# Fitting a Helical Minibinder to the Lipoprotein Blc

The site on the bacterial outer membrane lipoprotein Blc mixes aromatic loops with polar strands and nearby charges. A binder had to cover the oily surfaces without stranding polar groups or crowding the backbone. All structures and binding outcomes described here were predicted by computer, and none was measured.

Target sequence: MRLRYWLTRATALLGVFLLNGCTQVPEGVTPVSPFQLQSYLGRWYEVARLDHSFEKGLTEVTATYSRREDGGVKVINRGWNNEKNKWKEAIGKAYFLGSENVGSLKVSFFGPFYGGYHIAKLDSDYQMALIVGPSKDYAWILSRQKHPTQTQCDVYFKAAQQLGINQEQWIQVQPCR

Starting binder: MERLYELLLELADNANDPEKAFEIYKEIMEEFPGNTAYGIAYVLMDDDVSEERKEALKKALAYVAERYPEYIQ

Backbone model:
Amino acid sequence: MRLRYWLTRATALLGVFLLNGCTQVPEGVTPVSPFQLQSYLGRWYEVARLDHSFEKGLTEVTATYSRREDGGVKVINRGWNNEKNKWKEAIGKAYFLGSENVGSLKVSFFGPFYGGYHIAKLDSDYQMALIVGPSKDYAWILSRQKHPTQTQCDVYFKAAQQLGINQEQWIQVQPCR
Amino acid sequence: MERLYELLLELADNANDPEKAFEIYKEIMEEFPGNTAYGIAYVLMDDDVSEERKEALKKALAYVAERYPEYIQ
Repeated sequence: MRLRYWLTRATALLGVFLLNGCTQVPEGVTPVSPFQLQSYLGRWYEVARLDHSFEKGLTEVTATYSRREDGGVKVINRGWNNEKNKWKEAIGKAYFLGSENVGSLKVSFFGPFYGGYHIAKLDSDYQMALIVGPSKDYAWILSRQKHPTQTQCDVYFKAAQQLGINQEQWIQVQPCR
Repeated sequence: MERLYELLLELADNANDPEKAFEIYKEIMEEFPGNTAYGIAYVLMDDDVSEERKEALKKALAYVAERYPEYIQ
């Protein structure tokens, strides 16, 4: 009689859940899989973000990803501050929370202080992405093109709406064509 | 997010009072679990925050991370 199989599964699931609170995937978000980091590297334009003071007043917002020597991802976030007439930049590091085949990471901009970075939708050709942070209050729509078509943007606004993020919540940084 | 930003600035202003700094950090973790990384980035990018205050924030955060690692992630 082999009953030990069931006990092992139950114990492992409970322990993992209790330890991952700060970087856990928000309810209703399923990070993309398969994910190929090499195809995700390079520059992304921020098409839209949710309203919060984190990026308030910034335009020309980009995120640039490259490999780190330690196996992580270097993050360079840039934005133009129109009121101050200067560029602003944050440099961070990111690591996968699990397999590199799953688009679920943690990001830090200082020391060991991490937040979640979960890719909820991604084109098969890596042209657009929907990212959800530590909660659904933190979300971004990214594009390889500065001005994706309105049809492409609407696909992503619809996907976000299915997660409970209504279109009126978005601040569009870049107009869609 | 305004409150997270304000708490991070208060943390910076108390960088030389370890007990107070830790109490402020605990409040951040209770109210904004998982959001600290993005709030830190915002403060460090904000030109209206002096370089002295940015360095004070880093000092306070480094203290918390070294002294209270069980409260980090």

Every replacement was made in the binder, each time on the best design so far.

## 1. Ala37 to Gly and Ala41 to Tyr

In helix 3, Ala37 lay against the target's Tyr114 and Ala41 against its Phe109. The variant scored about level with the start and was not kept. Tyr41 reached the target's Ala90 and hydrogen-bonded to Glu55 and Asn77, but Gly37 only grazed the surface and the binder's Tyr38 lost Phe109. Gains and losses may have cancelled.

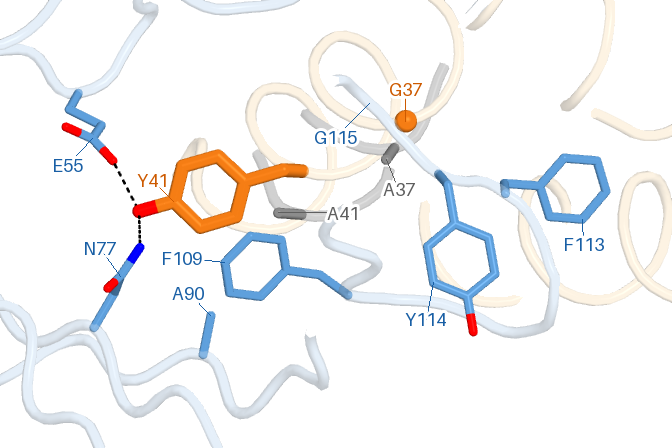
Ala37 to Gly and Ala41 to Tyr near Asn77, Phe109 and Tyr114, with old side chains gray, new ones orange and target residues blue. Only one of the repeated predictions is pictured each time, with dashes for its possible hydrogen bonds; the discussion ignores those that don't recur across predictions.

## 2. Asn35 to Gly

Asn35, in helix 3, rested on the target's Pro134 and Tyr138. The variant was predicted to bind better and became the best design so far. Gly35 hardly met either residue, while the binder's Ile40 gained the target's Phe110. Removing a polar side chain from this largely nonpolar spot perhaps let the helix settle more comfortably.

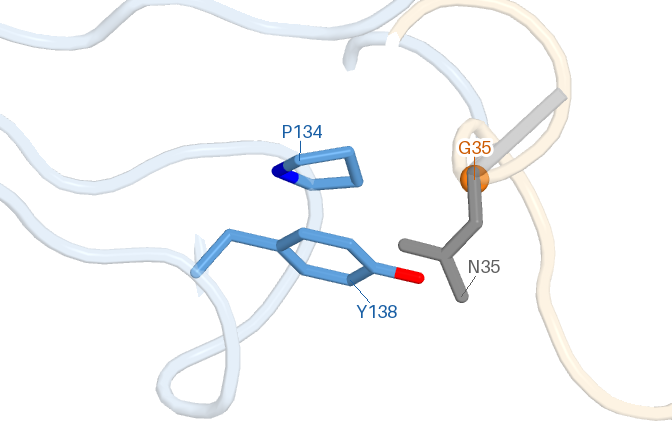
Asn35 to Gly beside the target's Pro134 and Tyr138.

## 3. Glu19 to Lys

Glu19, in helix 2, made no lasting contact with the target. The modelled interface was essentially unchanged, and Glu19 stayed. Lysine found no partner either, so the charge reversal was probably too remote to matter.

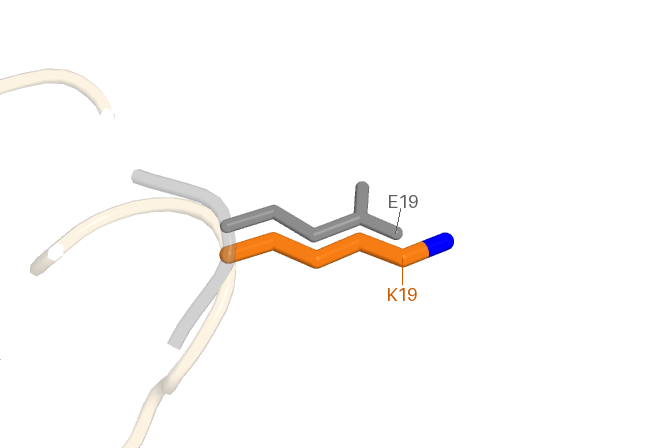
Glu19 to Lys, with no target residue near enough to be drawn.

## 4. Gly34 to Ile

Gly34, in the loop before helix 3, skimmed the target's Cys22, Tyr114, Gly115 and Pro134. The modelled interface deteriorated sharply. Isoleucine pressed on Cys22 and Pro134, but the binder's Thr36 lost the target's Phe113, and Ile40 lost Phe110. The branched side chain may have displaced the helix or strained a turn suited to glycine.

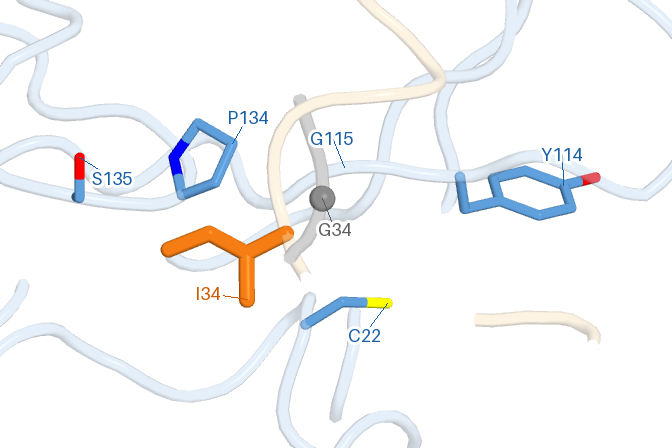
Gly34 to Ile near the target's Cys22, Tyr114, Gly115 and Pro134.

## 5. Tyr5 to Phe and Leu61 to Val

Tyr5, in helix 1, touched the target's Phe54, while Leu61, in helix 4, lay against its Phe110 and Phe113. The variant was a poorer predicted binder. Phe5 shifted to the target's Ser53, and Val61 retained both aromatic partners. The shorter valine may have filled that space less well, although the two effects were not separated.

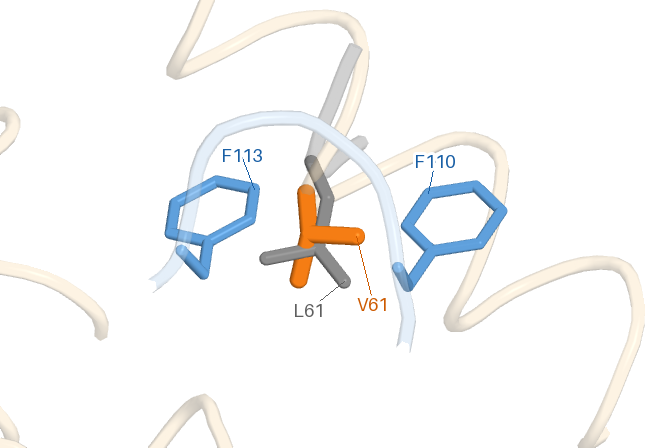
Leu61 to Val against the target's Phe110 and Phe113.

## 6. Leu61 to Glu and Gln73 to Asn

Leu61 met the target's Phe110 and Phe113, and the terminal Gln73 met its Tyr114. This variant scored far below the best design so far. Glu61 touched Phe110 and Gly111 but lost Phe113, while Asn73 only brushed Lys106 and Tyr114. A carboxylate is costly to bury among aromatic rings, a likely explanation, though the shortened terminal side chain could have contributed.

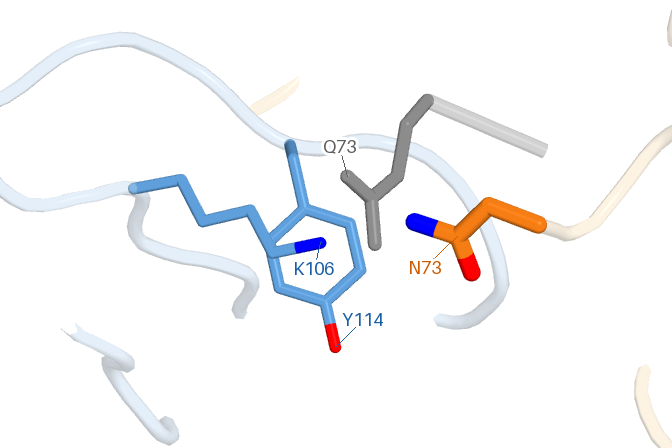
Gln73 to Asn near the target's Lys106 and Tyr114, with the old binder laid onto the new pose.

## 7. Ala37 to Gly and Val64 to Leu

Ala37 rested on the target's Tyr114, whereas Val64, in helix 4, had no consistent partner. The pair was predicted to bind worse. Gly37 scarcely reached the surface and Leu64 remained out of contact, although the binder's Met29 gained the target's Phe113. Either the missing methyl group or crowding within the binder could have been responsible.

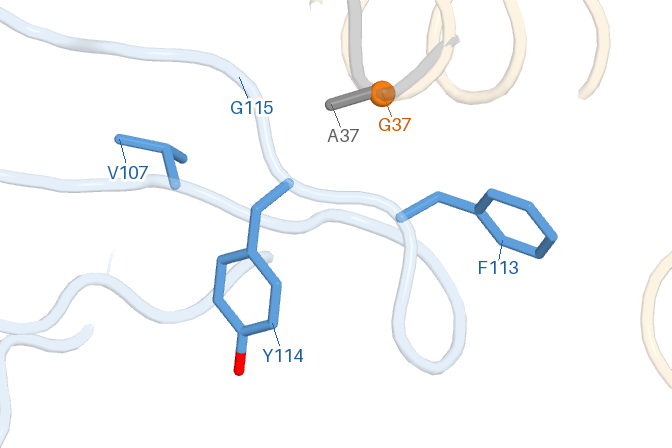
Ala37 to Gly near the target's Phe113, Tyr114 and Gly115.

## 8. Tyr5 to His

The ring of Tyr5 leaned on the target's Phe54. With histidine there, the design scored about the same and was not adopted. His5 held no stable contact, suggesting that this interaction contributed little and, indirectly, that valine was the likelier liability in variant 5.

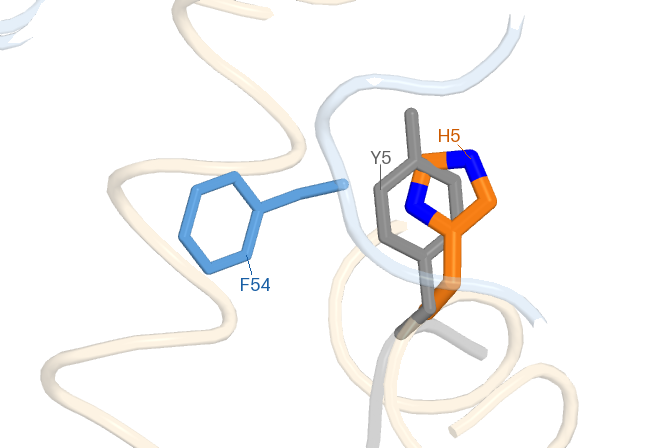
Tyr5 to His beside the target's Phe54.

## 9. Leu4 to Phe and Tyr38 to His

Leu4, in helix 1, grazed the target's Tyr138. Tyr38, in helix 3, nestled among the target's Val107, Phe109, Gly115, Pro134, Tyr138 and Trp140 and hydrogen-bonded to the Gly116 backbone. The variant was a much poorer predicted binder. Phe4 reached the target's Phe54, but His38 touched only Phe54 and Trp140 and lost the hydrogen bond. Histidine was probably too short for this pocket, though its effect was not isolated.

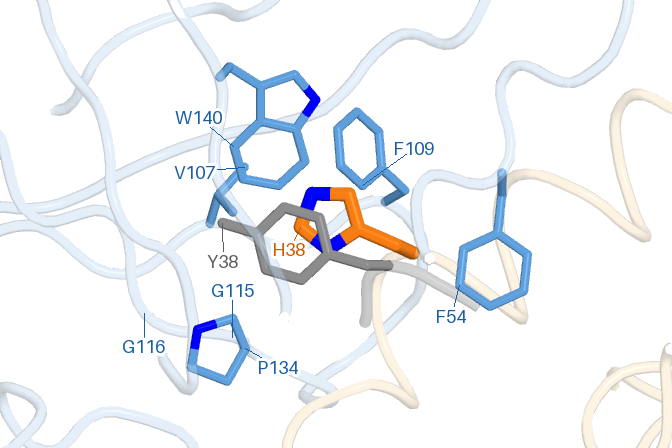
Tyr38 to His near the target's Phe54, Gly116, Pro134 and Trp140.

## 10. Ala41 to Tyr and Ile72 to Val

Ala41 touched the target's Phe109, and Ile72, in the binder's tail, lay on its Pro112 and Phe113. The modelled interface improved, and both replacements were carried forward alongside Gly35. Tyr41 spanned the target's Asn77, Ala90 and Phe109, while Val72 kept the old partners. The binder's Met45 also gained the target's Leu58, and Tyr71 gained Leu18.

The new ring plausibly filled space that alanine left empty. Yet it brought no net gain in variant 1, where Gly37 may have offset it, so the credit here belonged to the pair.

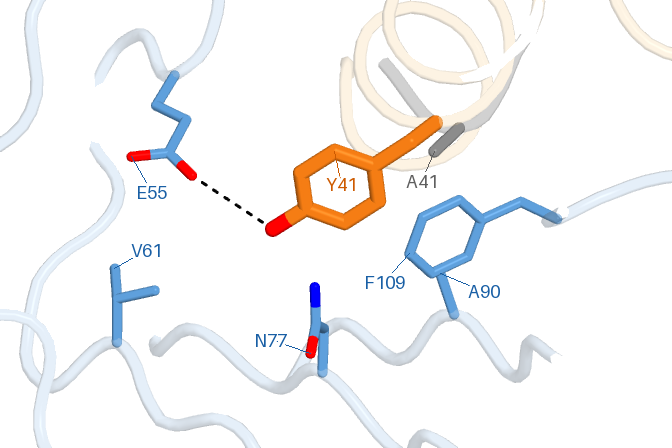
Ala41 to Tyr near the target's Asn77, Ala90 and Phe109.

## 11. Ala37 to Ile and Tyr38 to Asn

Ala37 sat against the target's Tyr114, while Tyr38 occupied its pocket, bonded to the Gly116 backbone. The variant was predicted to bind far worse. Ile37 added the target's Ser108, Phe109 and Gly115, but Asn38 retained only Tyr138 and lost the hydrogen bond. As in variant 9, vacating the pocket was a likely cause, although isoleucine might also have crowded the helix.

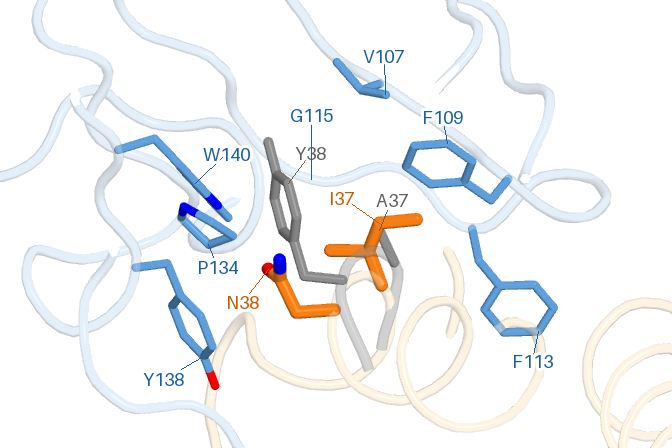
Ala37 to Ile and Tyr38 to Asn near the target's Phe109, Pro134, Tyr138 and Trp140.

## 12. Leu4 to Gln and Pro33 to Val

Leu4 lightly brushed the target's Tyr138, and Pro33, in the loop before helix 3, rested on its Gly21. The variant scored below the best design so far. Gln4 hydrogen-bonded to Tyr138 and Val33 kept Gly21, but the binder's Thr36 lost the target's Phe113. Losing proline's rigidity may have unsettled the loop, although the contacts gave no clear verdict.

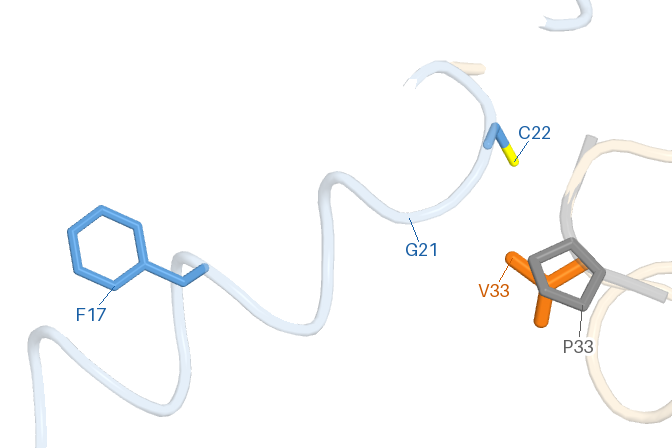
Pro33 to Val beside the target's Phe17, Gly21 and Cys22.

## 13. Pro33 to Trp and Glu70 to Tyr

Pro33 met the target's Gly21, while Glu70, in the tail, had no regular partner. The modelled interface deteriorated greatly. Both new rings reached the target's Leu19, and Trp33 also met Cys22. However, the binder's Met29, Thr36 and Ile40 lost the target's Cys22, Phe113 and Phe110, respectively. Added bulk at this edge may have levered the binder out of position.

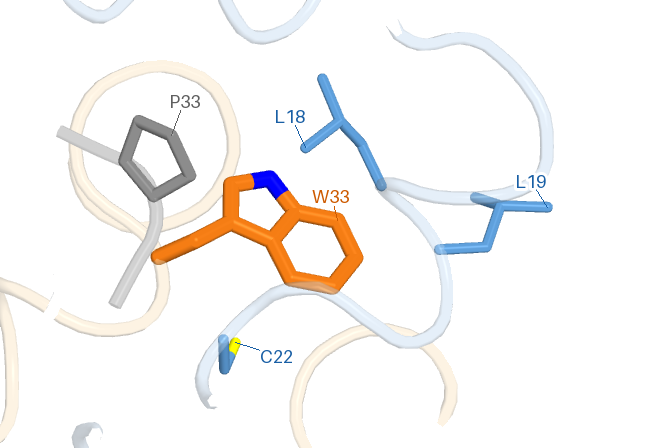
Pro33 to Trp near the target's Leu18, Leu19 and Cys22, with the old binder laid onto the new pose.

## 14. Met29 to Gln

Met29, in helix 2, lay against the target's Leu18 and Cys22. The variant was a comparable predicted binder, and methionine was retained. Gln29 only skimmed Cys22, while the binder's Pro33 and Tyr71 lost the target's Gly21 and Leu18. These contacts with the target's helix apparently mattered little.

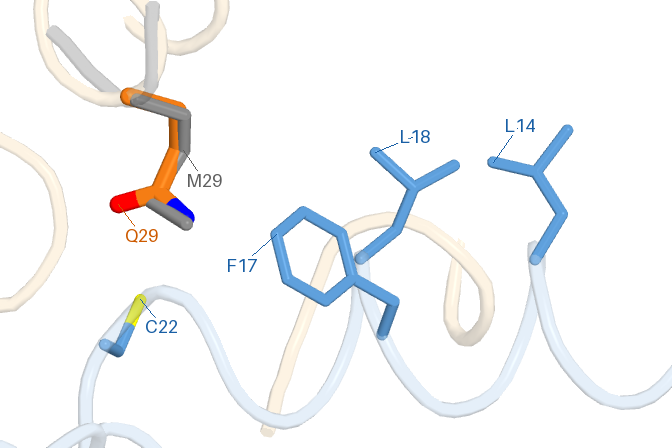
Met29 to Gln near the target's Leu14, Leu18 and Cys22.

## 15. Tyr25 to Phe and Val72 to Trp

Tyr25, in helix 2, touched the target's Phe113, and Val72 touched both Pro112 and Phe113. The variant was predicted to bind worse. Both new residues kept those partners, but the binder's Met29, Tyr42 and Tyr71 lost the target's Cys22, Asp51 and Leu18, respectively. Tryptophan may have been too large, or the missing hydroxyl may have mattered.

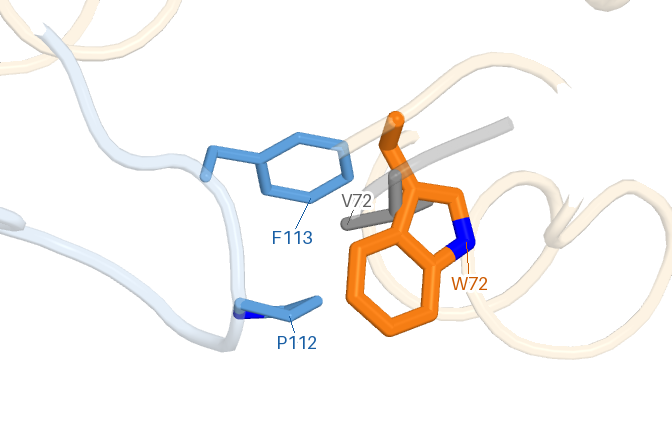
Val72 to Trp against the target's Pro112 and Phe113.

## What Blc wants from a binder

Variant 10 was the best overall, carrying Gly35, Tyr41 and Val72. It scored far above the start, with a confidently modelled interface.

Final binder: MERLYELLLELADNANDPEKAFEIYKEIMEEFPGGTAYGIYYVLMDDDVSEERKEALKKALAYVAERYPEYVQ

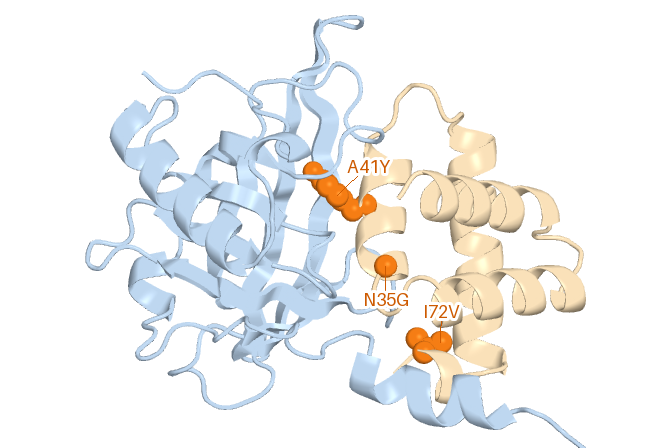
The final complex, with the target pale blue, the binder pale orange and side chains that differ from the start as orange spheres.

The predictions favored an interface centred on helix 3. Tyr38 supplied a ring for the target's Pro134, Tyr138 and Trp140 and a hydrogen bond to its Gly116 backbone. Tyr41, favored together with Val72, covered the target's Asn77, Ala90 and Phe109. Around the target's loop from Phe110 to Phe113, the preferred arrangement combined the binder's Tyr25 with aliphatic Ile40, Leu61, Ala65 and Val72. The binder's Met45 and its salt bridge from Asp47 to the target's Lys88 extended the interface, but were never varied.

Near the start of helix 3, the predictions favored compact residues: Pro33, Gly34, Gly35 and Ala37. Binder positions 5, 19 and 29 each tolerated a polar replacement. The clearest change to avoid was bulk at 34. Paired replacements also argued against a smaller polar residue at 38, a shorter or charged one at 61, and tryptophan at 33 or 72. New contacts at the rim were no guarantee of better predicted binding, particularly when packing on the target's Phe110 and Phe113 was lost.